The target is FliS, a flagellar secretion chaperone from Bacillus subtilis. The site is a broad, mostly helical surface that includes nonpolar residues such as L23, L27, M81 and W115 and charged ones such as K56, E63 and D110.

Target sequence: MAIQNPYTAYQQNSVNTATPGELTLMLYNGCLKFIRLAAQAIENDDMERKNENLIKAQNIIQELNFTLNRNIELSASMGAMYDYMYRRLVQANIKNDTGMLAEVEGYVTDFRDAWKQAIQSERKDRHGSGGIA

The starting design is a 75-residue minibinder with an acidic N-terminal loop and three helices: DDDDDDAFDDADENSEEAIRRWDEILDLLRGPLAGTPEGKRQKRKLEEGQEMLQRLVQKSPLGRRFRRMARRALQ

The predicted pose of the binder on its target:
């Protein structure tokens, strides 16, 4: 369906119009945001906000793990990393350990950066022309 | 498309509006909207993105890096 109104597009642009790559990047960025908010909540002694944000980060990691294509060999390594990240977030929540949060943040950043590199390489192979902004 | 990753890079990323957008994504993928046609569409979109990433990374030196990273994290 075509977008008829800029305000409507603005409000929905982040989810409904996202390409597969954009949605995947949005999830990585969201996970990073929630981890950082949880670290901030620990520093502020706000256990309710800490738990709320960590649950959201965990949900993102589980969804990324659940949607892996298991027919691709690399999925075993990626799934193991997602499972580790999930368990590490649980431990960070129990221990109020922002160092563990920073560790997971680093892994999520590595995944996101690899994804960006892969997309950039794919666009160059297709001439880099045209269809994609 | 050079600087604009998504709509969430604005100055009010910490705003209630930005947080609601992340909550909307989670509602569609794992929450009460996941079973709707829209939720299922977003799920398949994510599956497609994940497959693309896996295929591209597996063929590159990054694939070895991921396997090494997983081995170290699991020790």
């Amino acid at each position: 369906m075509a977008i008829q109104n800029p305000y409507t597009a603005y409000q929905q642009n982040s989810v409904n119009t996202a390409t597969p790559g954009e949605l995947t990047l949005m999830l990585y960025n969201g996970c990073l945001k929630f981890i950082r908010l949880a670290a901030q909540a620990i520093e502020n002694d706000d256990m309710e906000r800490k738990n709320e944000n960590l649950i959201k980060a965990q949900n993102i990691i589980q969804e990324l793990n659940f949607t892996l294509n298991r027919n691709i060999e690399l999925s075993a390594s990626m799934g193991a990393m997602y499972d580790y990240m999930y368990r590490r977030l649980v431990q960070a929540n129990i221990k109020n350990d922002t160092g563990m949060l920073a560790e997971v943040e680093g892994y999520v950043t590595d995944f996101r950066d690899a994804w960006k590199q892969a997309i950039q390489s794919e666009r160059k192979d297709r001439h880099g022309s045209g269809g994609i902004a | 498309d050079d600087d604009d990753d998504d709509a969430f890079d604005d100055a009010d990323e910490n705003s209630e509006e930005a947080i609601r957008r992340w909550d909307e994504i989670l509602d569609l993928l794992r929450g009460p909207l996941a079973g709707t046609p829209e939720g299922k569409r977003q799920k398949r979109k994510l599956e497609e993105g994940q497959e693309m990433l896996q295929r591209l990374v597996q063929k590159s030196p990054l694939g070895r890096r991921f396997r090494r990273m997983a081995r170290r994290a699991l020790q």

All structures and changes in binding described here are computed, not measured. Each variant edits the binder and is built on, and compared with, the best design so far.

L53V is predicted to leave the stability of the complex about the same and is not kept. Leucine and valine both touch target W115 from helix 2, so the shorter side chain seems sufficient for this contact.

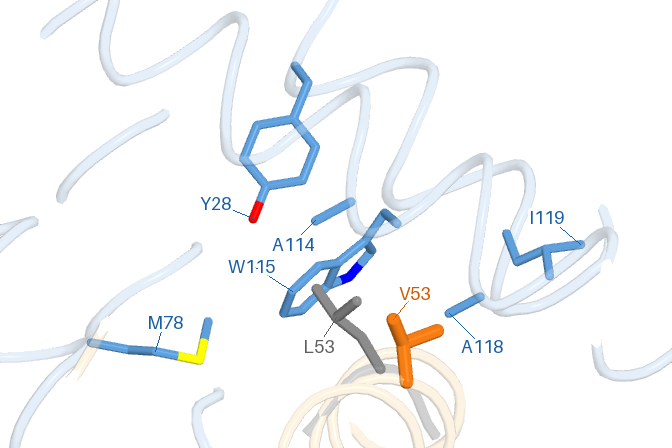
L53V with target Y28, M78, W115 and A118; the old side chain is gray, the new one orange and target residues blue. Each close-up shows one of several predicted models, with close polar atoms joined by dashes; a bond that most other predictions lack is treated as absent in the text.

R30K+A70R has little predicted effect and is set aside. On helix 1, lysine keeps the hydrogen bond to target Q62 but loses arginine's salt bridge with E63. On helix 3, R70 trades target M81 for A76 and A80. The edits may each be neutral or may offset one another.

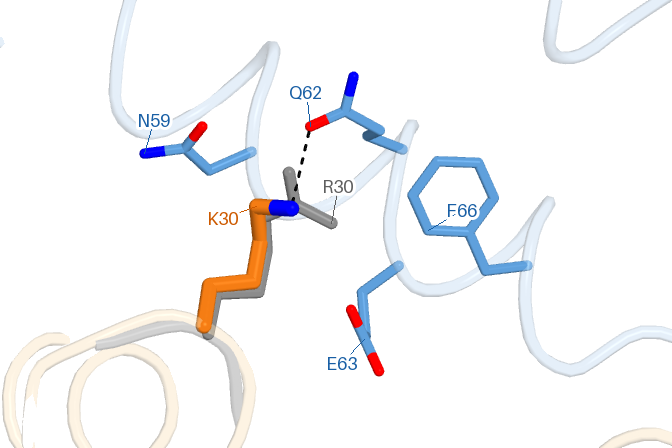
R30K beside target N59, Q62, E63 and F66.

Predicted stability also holds level with D23M+K43R, which is dropped. M23 on helix 1 rests against target K56 without the former salt bridge, while R43 on helix 2 preserves the charge pairing with target E63 and adds contact with target F66.

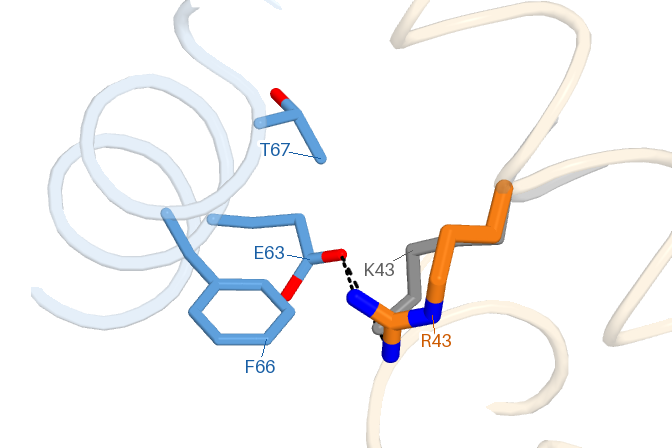
K43R with target E63, F66 and T67.

A70M is predicted neither to stabilize nor to destabilize the complex and is not retained. Methionine keeps alanine's contacts with target S77 and M81 and extends to M78, but the extra nonpolar contact brings no evident benefit.

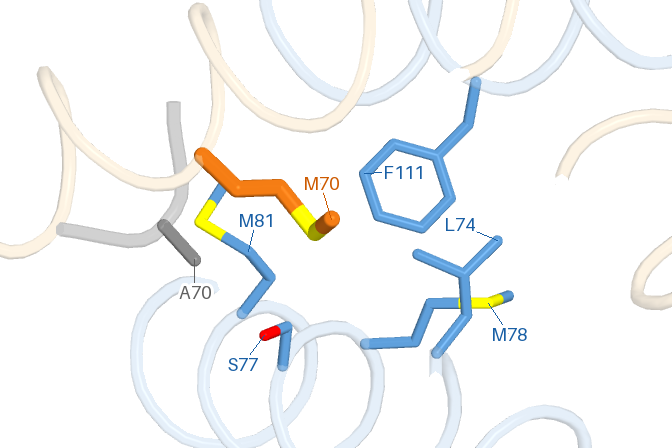
A70M among target L74, S77, M78, M81 and F111.

L56K+A73V is predicted to stabilize the complex and becomes the best design so far. Both positions keep their partners: target A118 and E122 for residue 56 on helix 2, and target M81 and Y84 for residue 73 on helix 3. Lysine may complement the acidic E122, and valine may fill its nonpolar surroundings better, but this variant cannot separate the two effects.

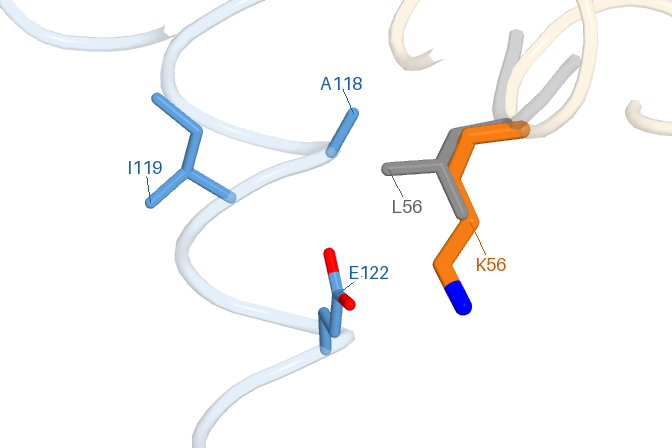
L56K near target A118, I119 and E122.

G63S is predicted to stabilize the complex slightly and is carried forward. Both residues only graze target L74, so the contacts do not explain the gain. One possibility is that replacing a flexible glycine steadies helix 3.

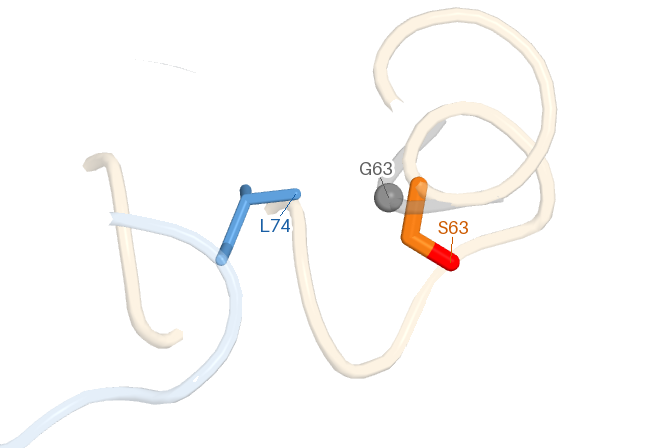
G63S next to target L74.

With Q50Y, the prediction is that the complex is probably destabilized, so glutamine stays. From helix 2, Q50 hydrogen-bonds to target T67 and the backbone of L64. Tyrosine bonds instead to target Y28 and Y82 and touches a wider patch that includes L68, M78 and W115. These contacts may not repay the loss of the original bonds or the cost of fitting a bulky ring.

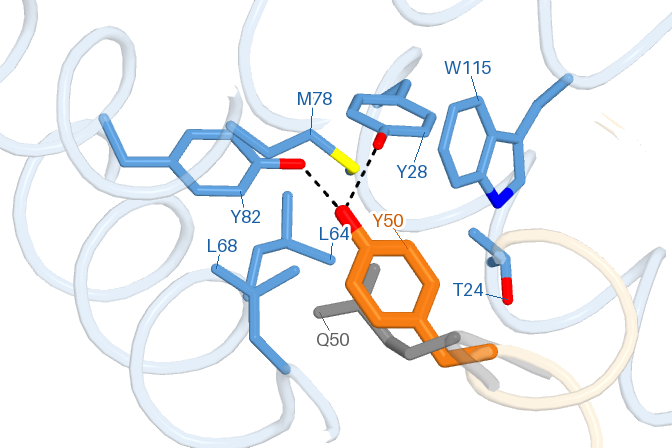
Q50Y among target T24, Y28, L64, L68, M78, Y82 and W115.

E38H makes no appreciable difference to predicted stability and is not kept. The glutamate on helix 2 scarcely reaches target Q12 and N16, whereas histidine lies against Y7, Y10 and N16. Elsewhere, binder K45 loses a hydrogen bond to the target N16 backbone, which may offset any gain.

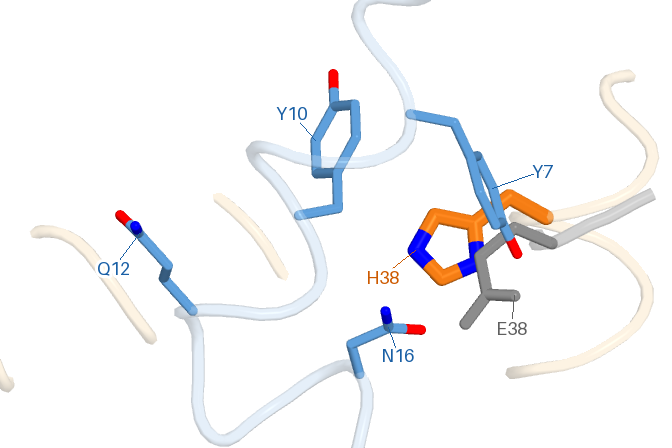
E38H with target Y7, Y10, Q12 and N16.

E24Y is predicted to stabilize the complex and joins the best design so far. The glutamate on helix 1 touches only target Q11, while tyrosine sits against Y7, Q12, V15 and N16 and hydrogen-bonds to N16. A ring tipped with a hydroxyl plausibly suits this partly polar, partly nonpolar patch. Binder D27 also gains a hydrogen bond to target Y7, which may contribute.

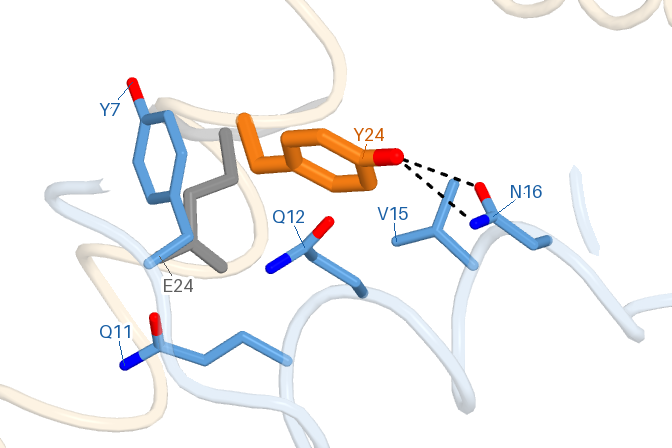
E24Y beside target Y7, Q11, Q12, V15 and N16.

The reversion V73A is predicted to destabilize the complex, and valine remains. Both side chains contact target M81, Y84 and Y107, so the difference probably lies in how fully they occupy the space. This single edit supports a role for valine in the earlier L56K+A73V gain, while the lysine's share remains unknown.

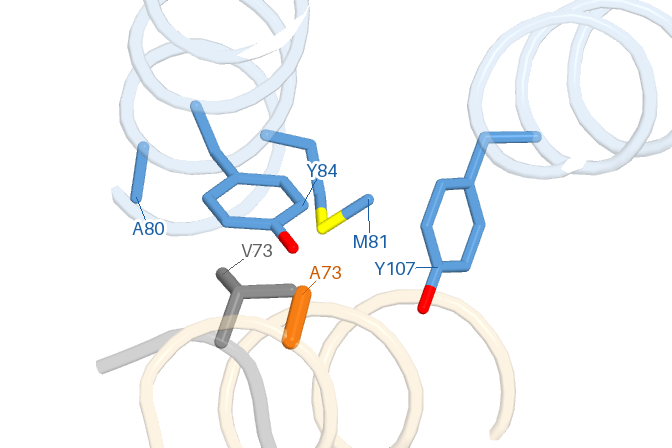
V73A among target A80, M81, Y84 and Y107.

For I25V+K43Y, predicted stability is essentially unchanged, and neither edit is adopted. V25 on helix 1 keeps target V15, L23 and L27 but no longer reaches M26. Y43 gives up the salt bridge with target E63 and leans on T67. New salt bridges between the binder's acidic loop and target R123 and K124 might compensate.

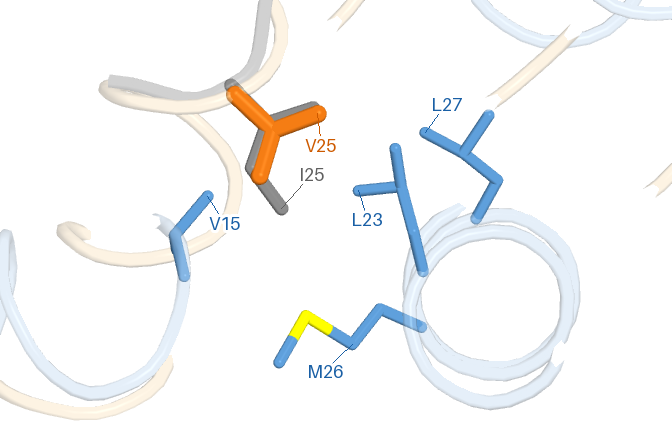
I25V with target V15, L23, M26 and L27.

K45F is predicted to be roughly neutral and is left behind. The lysine on helix 2 hydrogen-bonds to the backbone of target N16 and A18 and runs along A18, T19, P20 and L23, whereas phenylalanine touches only P20. The local contacts do not explain why this loss is tolerated.

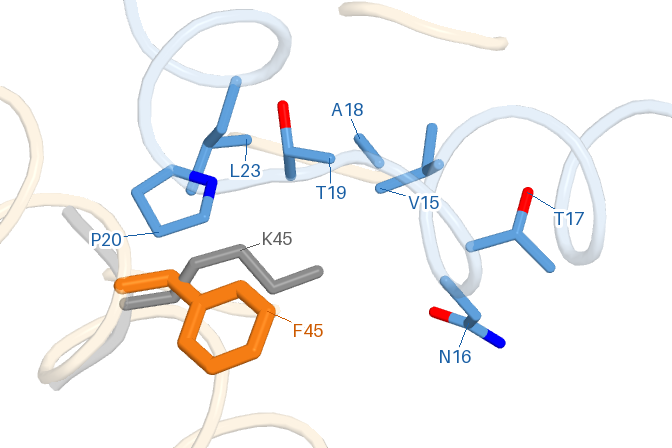
K45F beside target V15 through P20 and L23.

D5Y+A70V is predicted to destabilize the complex and is discarded. In the binder's loop, D5 only brushes target Q120, and tyrosine finds no lasting partner. V70 adds target A80 and M81 to the existing S77 contact. A β-branched residue may fit poorly at this point in helix 3, or the loop may miss its charge, but neither edit can be singled out.

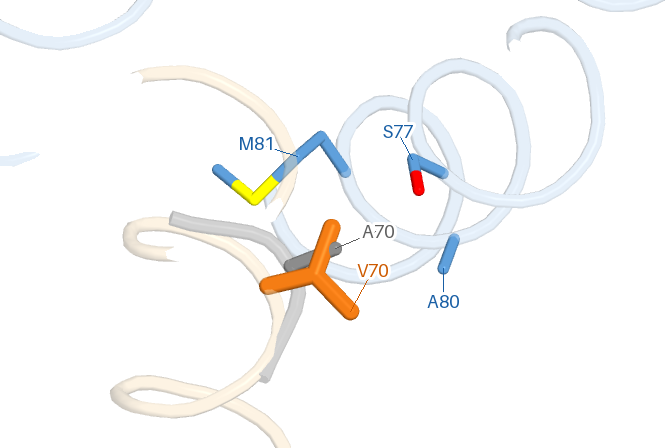
A70V near target S77, A80 and M81.

R21L+M69W leaves the complex about as stable as before in the prediction and is not taken up. On helix 1, L21 adds target Q11, S14 and M26 to the V15 contact. On helix 3, W69 adds target D110 and F111 to M81 and Y107. Meanwhile, binder Y24 loses its hydrogen bond and contact with target N16, possibly cancelling the gains.

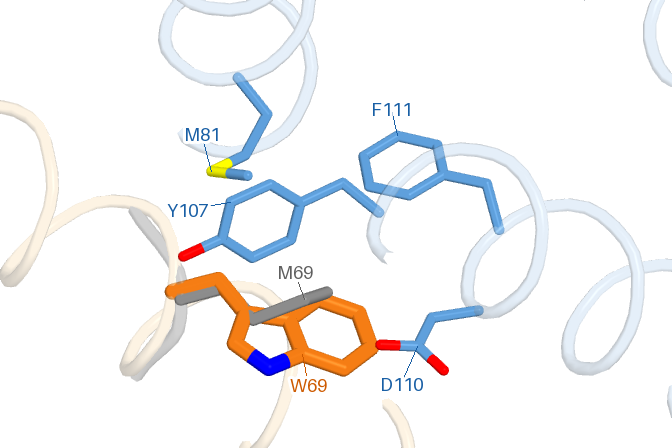
M69W among target M81, Y107, D110 and F111.

The best design overall carries E24Y+L56K+G63S+A73V. It is predicted to form a far more stable complex than the starting design, and its interface is modelled with confidence.

Final sequence: DDDDDDAFDDADENSEEAIRRWDYILDLLRGPLAGTPEGKRQKRKLEEGQEMLQRKVQKSPLSRRFRRMARRVLQ

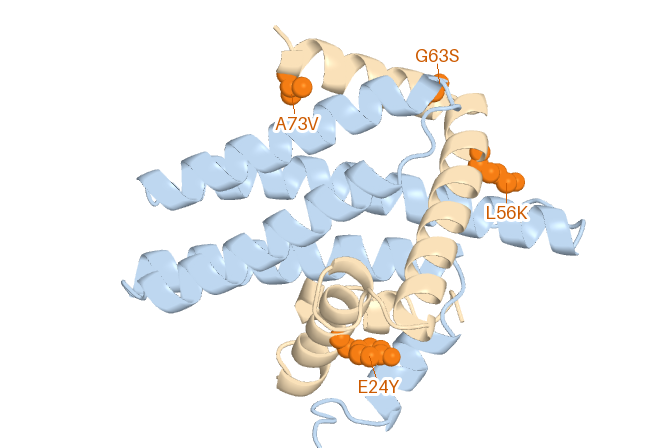
The final complex, with the target pale blue, the binder pale orange and side chains that differ from the start as orange spheres.

The predictions favor a binder that lays nonpolar side chains from all three helices along FliS. Binder W22, I25, L26 and L29 cover the region of target M26, L27, F34 and I60. Binder L46 meets target L27, binder L53 and V57 meet target W115, and binder F66 and M69 meet target F111 and M81, respectively. Around these, binder D23 pairs with target K56, binder R30 and K43 with target E63, and binder R65 with target D110. In the final model, binder K56 also forms salt bridges with target E122 and D125. Most of these roles are inferred from the structure and not tested individually.

The clearest predicted preferences are for tyrosine at binder position 24, against the target's N-terminal segment, and for valine over alanine at 73, against target M81, Y84 and Y107. Serine is slightly favored over glycine at binder position 63, and position 50 probably does better with its hydrogen-bonding glutamine than with tyrosine. The predictions argue against combining D5Y with A70V, and against adding bulk merely to widen contact, since variants with larger residues at binder positions 38, 69 and 70 touch more of the target without an expected gain in stability.